Side-chain preferences of an antibody Fv modelled against replication factor A protein 3

A tryptophan, the only one in the target sequence, lay on a strand at the site studied here, in a surface that also presented two arginines, polar loops and the start of a helix. The target was replication factor A protein 3 from Mycenaceae, and the binder was an antibody Fv. All structures and outcomes described below were computed, and none was measured in an experiment.

Target sequence: MSTSTESFSSQRVNSSLLPSYTGKAVRLTCRPLRTSAAGWTVQAPDGGEVTVTLLSDQLSSDSFYEVKGQVVNGTTVKALQVMKLEDTLDMALVNDTINMMHDPRFFNKIFVEE

Starting Fv: VH: EVQLQESGPSLVKPSQTLSLTCSVTGDEVTSETWSWIRKFPGNKLEYMGYIDFSGNIKYHPSLKSRISITRDTSKNQYYLQLNSVTTEDTATYYCASREGDVWGAGTTVTVSS VL: DIVLTQSPATLSVTPGDSVSLSCRASQSVVDRLHWYQQKSHESPRLLIKYASIRNSGIPSRFSGSGSGTDFTLSINSVETEDFGMYFCQQDLKGQSTFGGGTKLEIK

The predicted pose of the binder on its target:
Amino acid sequence: MSTSTESFSSQRVNSSLLPSYTGKAVRLTCRPLRTSAAGWTVQAPDGGEVTVTLLSDQLSSDSFYEVKGQVVNGTTVKALQVMKLEDTLDMALVNDTINMMHDPRFFNKIFVEE
Amino acid sequence: EVQLQESGPSLVKPSQTLSLTCSVTGDEVTSETWSWIRKFPGNKLEYMGYIDFSGNIKYHPSLKSRISITRDTSKNQYYLQLNSVTTEDTATYYCASREGDVWGAGTTVTVSS
Amino acid sequence: DIVLTQSPATLSVTPGDSVSLSCRASQSVVDRLHWYQQKSHESPRLLIKYASIRNSGIPSRFSGSGSGTDFTLSINSVETEDFGMYFCQQDLKGQSTFGGGTKLEIK
């Protein structure tokens, strides 16, 4: 509890997957678009816009970030951590990887059998 | 609703500095990344540069020696300065959000003696 | 600089025709390719972002495709309000650039 034990079970998601992770911690690769009193609006790998609250860091429009946060709903994540990534990132490739990891055939074989 | 409006001189003499203002309404100038883009006669567009929500600035390399983009949060405005203008700087100048979804109406600037 | 070459330079069509506009990049821009429309005496209007994502409020007759170096804007059943200039833009590298434009005009 005093130090969060990080596991690989924190899943990388895009914006379309957020409803499936309500209440859970996720990792969101993103690019900041705008800020307001409500928090940051960022772009997810699938192009969807996500509101990230509780993030006080000053972000750069030229950088990509990974936000570890708790999913509030299909459009909103509460930030727990933010990590700056490389300035050049292929978001379409990131998105393809996320979708592959969530393919029911792979996901079912690893976690749950139907 | 976010609105952008350019203002400044319509005529500037060669070798002088072109100064333009973009007034932002419906949003804070610190909430987004804002850019300057110009359209030359003949329908050629050039992306000049931007200032982001954190105050970071980026310029087109061909303009870097003569361009300045700044902002004033108390007036909710951001600015373009272009030094040492020539007739080749005659264009319609736009302010726009970096994402390209909000544009000002544009202001035509002629550089002529 | 990444050069964007748009073709054709001019495309003359009758309302109701379907058209495709090409934008080719001198090097890969991945999916960082955006499409704008500009009508006479108006500001540019964002149509498609990231090669294929329609901007909010853009009619479904507009669609985009492609990745890397070859990109296409498609307009199904051109309407009279669609005539004007079309520009592609890349923003992958710090020097954002625009293509030279395609003029869509009435035949």

Binder residues carry the prefix H: (heavy chain) or L: (light chain), and target residues carry none. Numbering is sequential along each chain and follows no antibody scheme. Each step was made on, and compared with, the current lead, initially the starting Fv.

Step 1. H:E99G + L:Y50G removed two side chains. H:E99, in CDR-H3, had formed a salt bridge with R31 and rested against L33, while L:Y50, in CDR-L2, had hydrogen-bonded to R31 and Q43. The pair was predicted to be strongly deleterious. No reliable binding mode emerged, perhaps because R31 lost two partners at once.

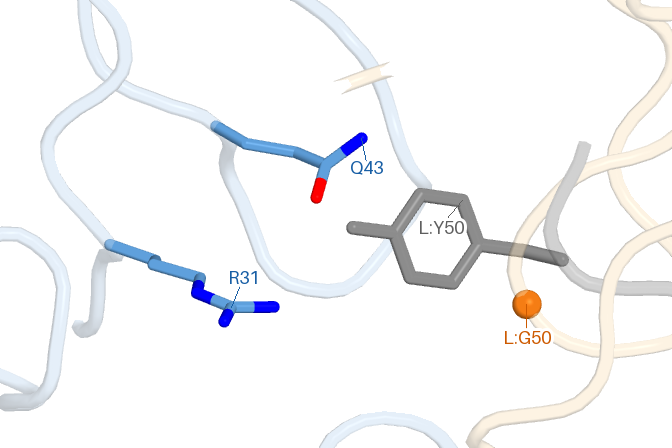
L:Y50G near R31 and Q43, with the old side chain in gray, the new in orange and target residues in blue, as in all close-ups. Dashes in these pictures mark polar contacts in a single prediction; the text follows the consensus of the predictions, so the two can differ.

Step 2. H:Y50L + H:E99R replaced a CDR-H2 tyrosine hydrogen-bonded to D62 and the glutamate paired with R31. This too was predicted to be strongly deleterious, and the Fv could not be placed with confidence. Leucine has no hydroxyl to offer D62, and arginine would face a like charge, so either edit could have been responsible.

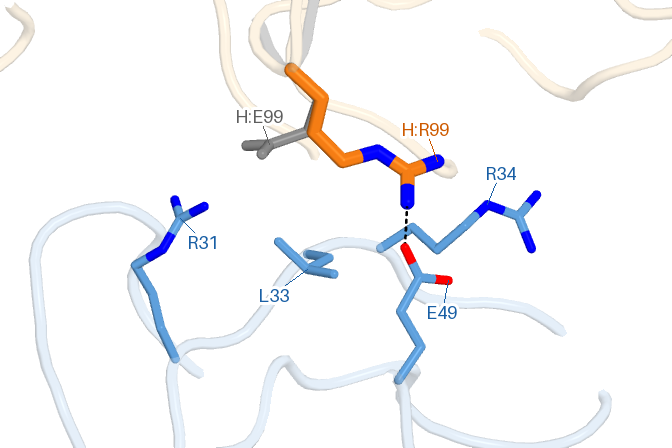
H:E99R with R31, L33, R34 and E49.

Step 3. H:D52P + H:R98K altered two hydrogen-bonding partners of S61, of which H:R98 also formed a salt bridge with D62. The prediction was strongly deleterious, with no dependable pose. Proline may have distorted CDR-H2, and lysine, although still positive, may not have reproduced arginine's several bonds.

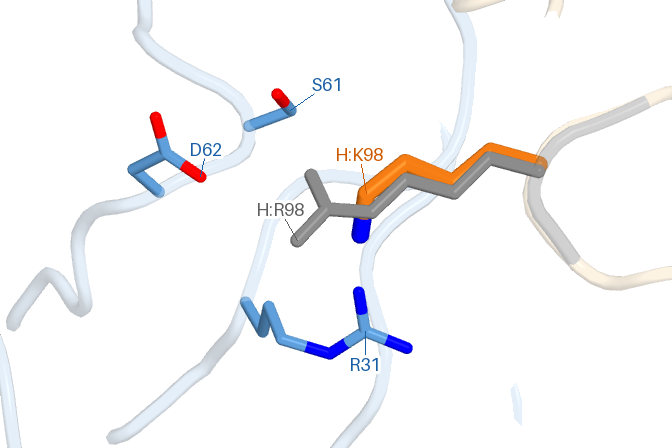
H:R98K laid onto the earlier design's pose, with R31, S61 and D62.

Step 4. H:S31T + H:E32W changed CDR-H1, where H:S31 made a backbone-to-backbone hydrogen bond with T35 and H:E32 a salt bridge with R34. The combination was predicted to be deleterious. Threonine kept the backbone bond and added contact with T35, whereas tryptophan lay against R34 without pairing its charge. The lost salt bridge was the likelier cause.

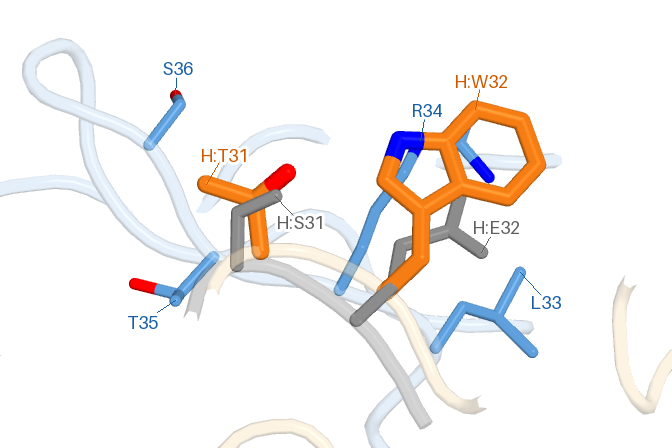
H:S31T + H:E32W beside L33, R34, T35 and S36.

Step 5. H:F53W enlarged the CDR-H2 ring that sat among P32, L33, W40, L59, S60 and S61. Predicted to be beneficial, it became the current lead. The tryptophan gave up S60 but reached R34 and T35 and hydrogen-bonded to the L59 backbone. Neighbouring binder residues lost some bonds to L59 and S61, while H:S54 gained one to Q58. A broader ring with its own hydrogen-bond donor apparently suited this partly hydrophobic patch.

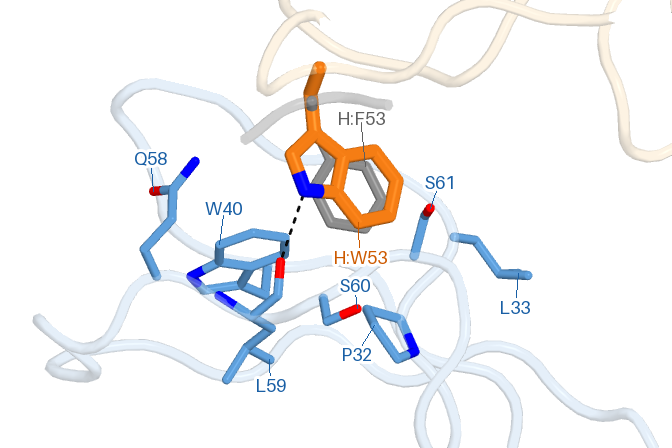
H:F53W among P32, L33, W40 and the Q58–S61 loop.

Step 6. H:S31T + L:Y50Q revisited the serine bonded to the T35 backbone and the tyrosine that now hydrogen-bonded to R31 and leaned on Q43. The pair was predicted to be beneficial and was carried forward. H:T31 preserved the backbone bond, L:Q50 hydrogen-bonded to Q43, and L:D31 gained a bond to the M91 backbone. A slimmer polar residue may have let the light chain settle, although neither edit was tested alone.

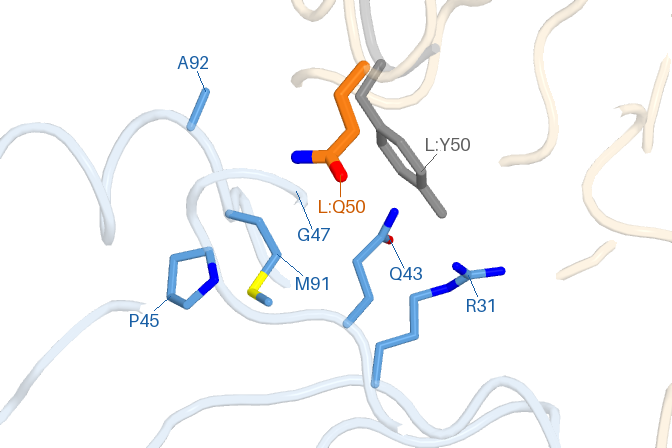
L:Y50Q with R31, Q43, P45, G47, M91 and A92.

Step 7. L:D31Q + L:L92Q replaced a CDR-L1 aspartate that lay near D90 and bonded to the backbone of M91 and A92, together with a CDR-L3 leucine that grazed T88. The result was predicted to be deleterious. L:Q31 only touched A92, and L:Q92 remained peripheral. Aspartate often accepts hydrogen bonds at the start of a helix, which here probably outweighed repulsion from D90.

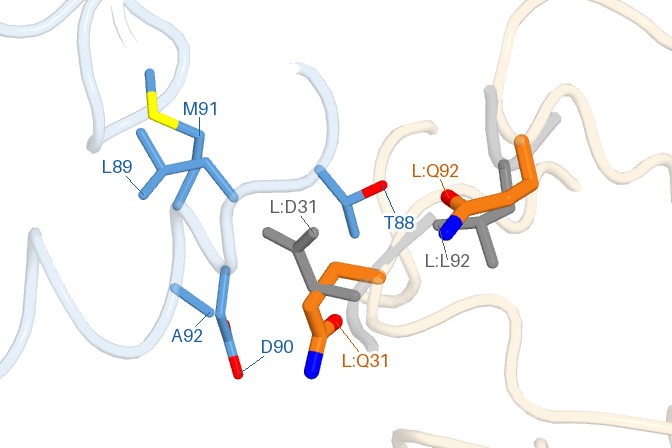
L:D31Q + L:L92Q along T88 to A92.

Step 8. H:T31G + L:V30L removed the side chain of the residue backbone-bonded to T35 and lengthened a CDR-L1 valine resting on D90. These edits were predicted to be beneficial and entered the current lead. Both contacts persisted, and L:L92 and L:K93 came to lie against T88, although L:D31 lost its bond to M91. Closer light-chain packing may have helped, but the two contributions could not be separated.

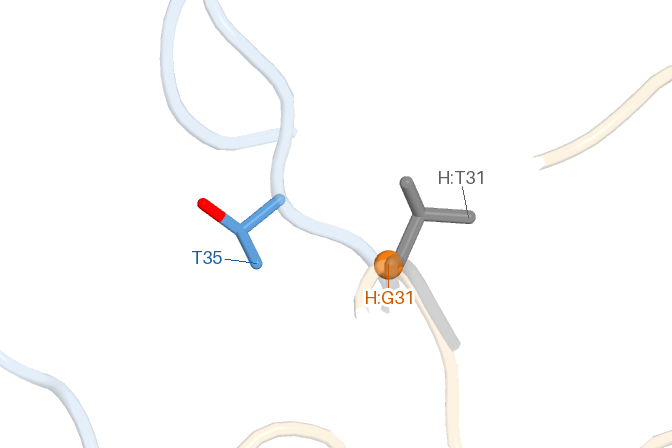
H:T31G next to T35.

Step 9. H:S54Q + L:K93Y enlarged a serine that scarcely reached Q58 and exchanged the lysine lying on T88. A strongly deleterious effect was predicted, and no trustworthy complex was obtained. The modest contacts of the old residues did not explain so large a loss.

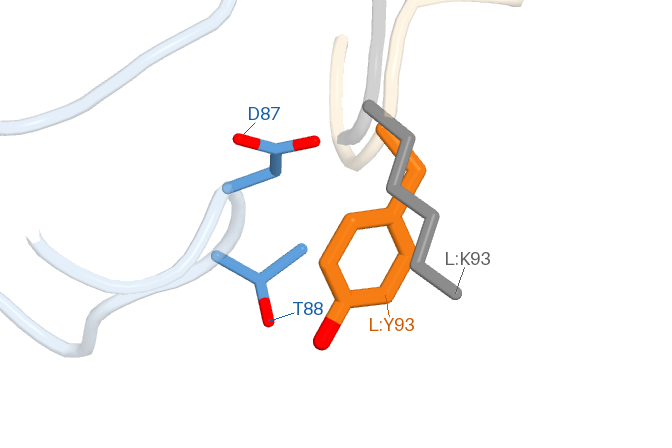
L:K93Y laid onto the earlier design's pose, near D87 and T88.

Step 10. L:D31L + L:L92M substituted the aspartate bonded to the A92 backbone and the leucine against T88. The pair was predicted to be deleterious. L:L31 touched A92 without the hydrogen bond, and L:M92 made only marginal contact with T88. As in step 7, the helix start seemed to prefer aspartate, though L:L92 was again changed alongside it.

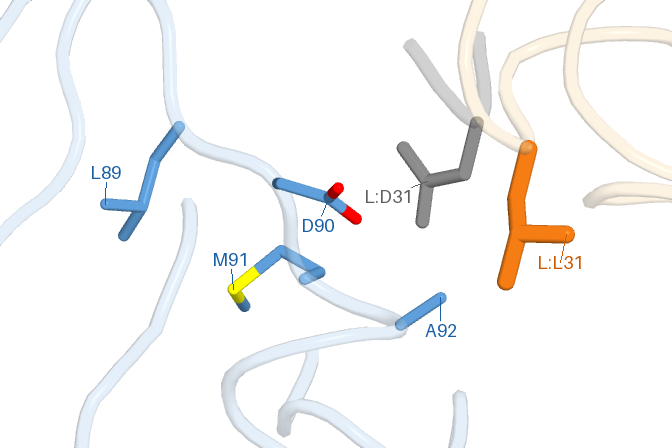
L:D31L beside L89, D90, M91 and A92.

Step 11. H:D52Y + H:W53L replaced the aspartate hydrogen-bonded to S61 and the tryptophan that spanned the patch around W40. The modelled outcome was strongly deleterious, leaving the Fv without a credible placement. Tyrosine may have crowded S61, while leucine probably covered too little of the patch.

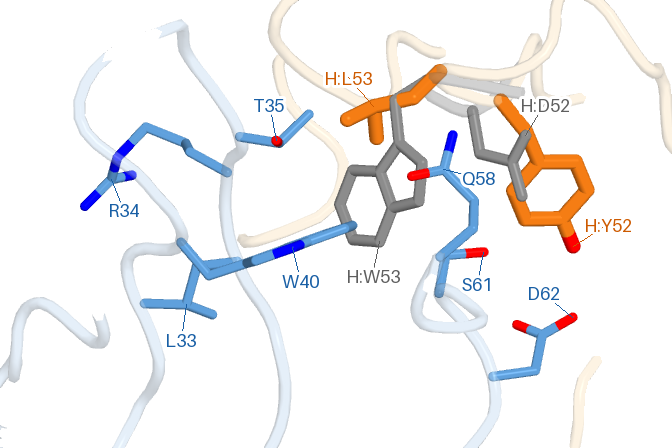
H:W53L + H:D52Y laid onto the earlier design's pose, with L33, R34, T35, W40, Q58, S61 and D62.

Step 12. H:W53I + L:D31F changed the same tryptophan and the aspartate bonded to A92. Together they were predicted to be strongly deleterious. Isoleucine retained only R34, T35 and W40, and H:D52 lost its hold on S61. L:F31 lay against D90 and A92 without a hydrogen bond. Both chains had thus probably lost an anchor.

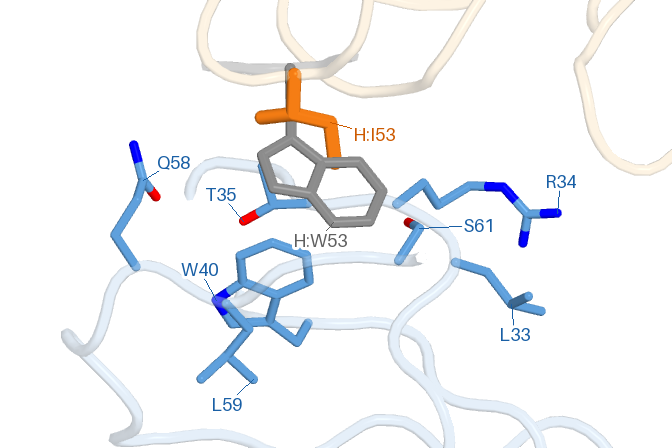
H:W53I with L33, R34, T35, W40, Q58, L59 and S61.

Step 13. H:S54N + L:L92F altered the serine at the edge of Q58 and the leucine on T88. The change was predicted to be neutral, so the current lead stood. Asparagine hydrogen-bonded to Q58 and the L59 backbone, phenylalanine kept the T88 contact, and L:R32 no longer rested on R31. The new bonds may have done little more than replace bonds to water.

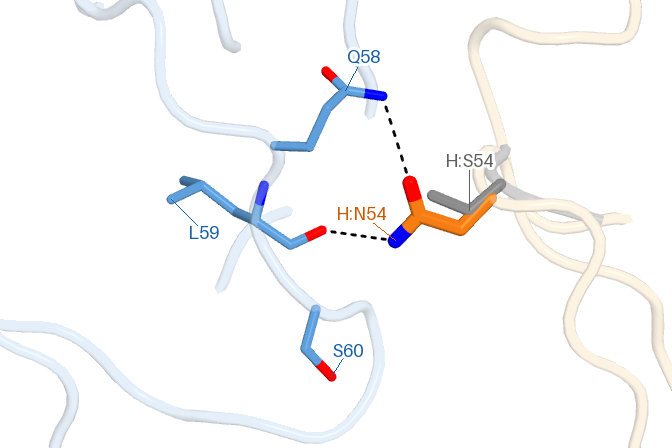
H:S54N beside Q58, L59 and S60.

Step 14. H:W53F restored the original ring in place of the tryptophan that reached R34 and T35 and bonded to L59. The reversion was predicted to be deleterious. Phenylalanine resumed its starting contacts and its neighbours recovered their bonds to L59 and S61, but R34 and T35 were out of its reach and L:D31 lost its bond to A92. With step 5, this isolated a preference for tryptophan, plausibly for its breadth and ring NH.

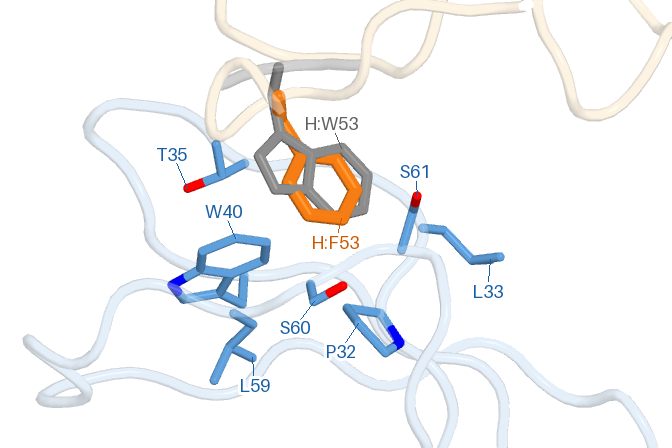
H:W53F among P32, L33, T35, W40, L59, S60 and S61.

Step 15. H:G31L + L:R32W added bulk at the glycine bonded to T35 and replaced a CDR-L1 arginine that lay against R31 despite their like charges. The variant was predicted to be strongly deleterious. Leucine kept the backbone bond and touched T35, while tryptophan contacted R31 and F64 and bonded to the L89 backbone. These apparently favorable contacts did not account for the outcome.

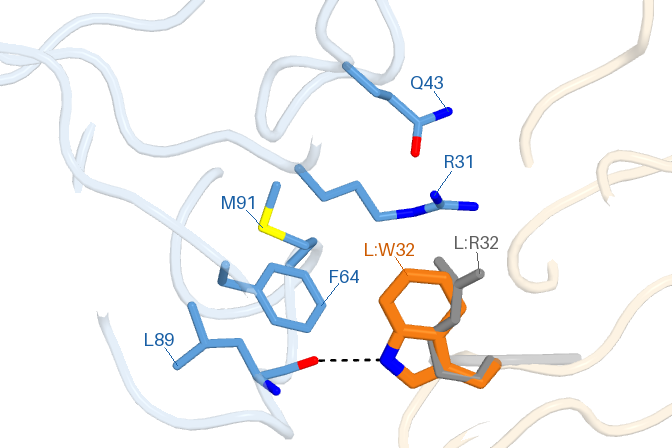
L:R32W with R31, Q43, F64, L89 and M91.

Step 16. H:W53F + L:L30F exchanged the tryptophan beside W40 and the leucine resting on D90. The prediction for this pair was deleterious. L:F30 extended to L89, but H:F53 lacked the T35 contact and the L59 hydrogen bond, and L:D31 again lost its bond to A92. The resemblance to step 14 suggested that the smaller heavy-chain ring was sufficient explanation.

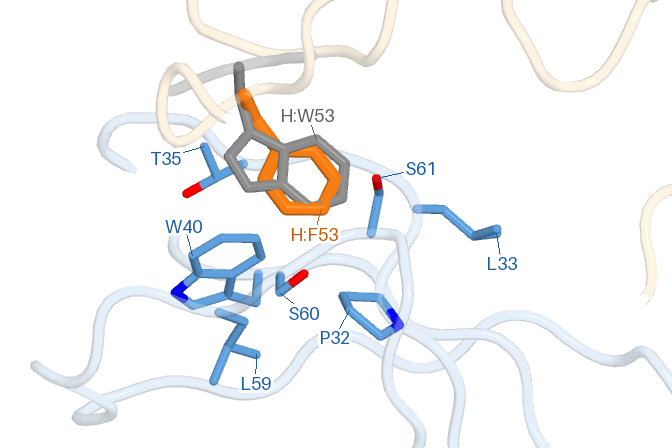
H:W53F with P32, L33, T35, W40, L59, S60 and S61.

The best design overall was that of step 8, which differed from the start by H:S31G + H:F53W + L:V30L + L:Y50Q. It was predicted to be a large improvement on the starting Fv, with a confidently modelled interface.

Final Fv: VH: EVQLQESGPSLVKPSQTLSLTCSVTGDEVTGETWSWIRKFPGNKLEYMGYIDWSGNIKYHPSLKSRISITRDTSKNQYYLQLNSVTTEDTATYYCASREGDVWGAGTTVTVSS VL: DIVLTQSPATLSVTPGDSVSLSCRASQSVLDRLHWYQQKSHESPRLLIKQASIRNSGIPSRFSGSGSGTDFTLSINSVETEDFGMYFCQQDLKGQSTFGGGTKLEIK

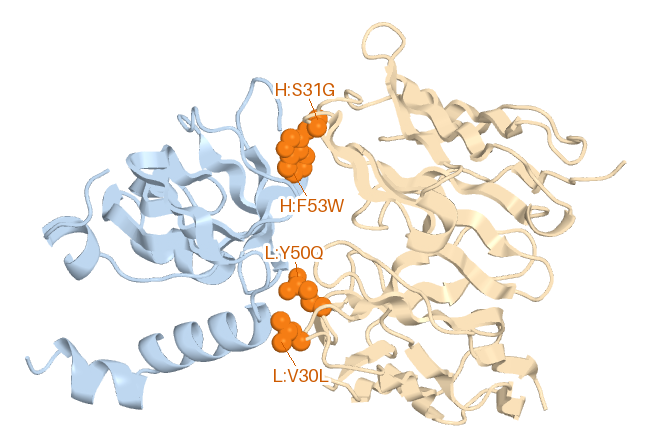
The final complex, with the target in pale blue, the binder in pale orange and side chains that differ from the start as orange spheres.

The predictions favored, most clearly, tryptophan at H:53, covering P32 to T35 and W40 while bonding to the L59 backbone. Around it, the preferred designs kept acidic H:E32 and H:E99 opposite R34 and R31, and hydrogen-bonding H:Y50, H:D52 and H:R98 against S61 and D62. H:31 bonded to T35 through its backbone and needed no side chain. On the light chain, the predictions favored aspartate at L:31 for the helix start, and accommodated glutamine at L:50 beside Q43 and leucine at L:30 on D90. Smaller residues at H:53, loss of the salt bridges, replacement of L:D31 and combined bulk at H:31 and L:32 were disfavored. Apart from H:53, these preferences rested on paired edits and remained inferences.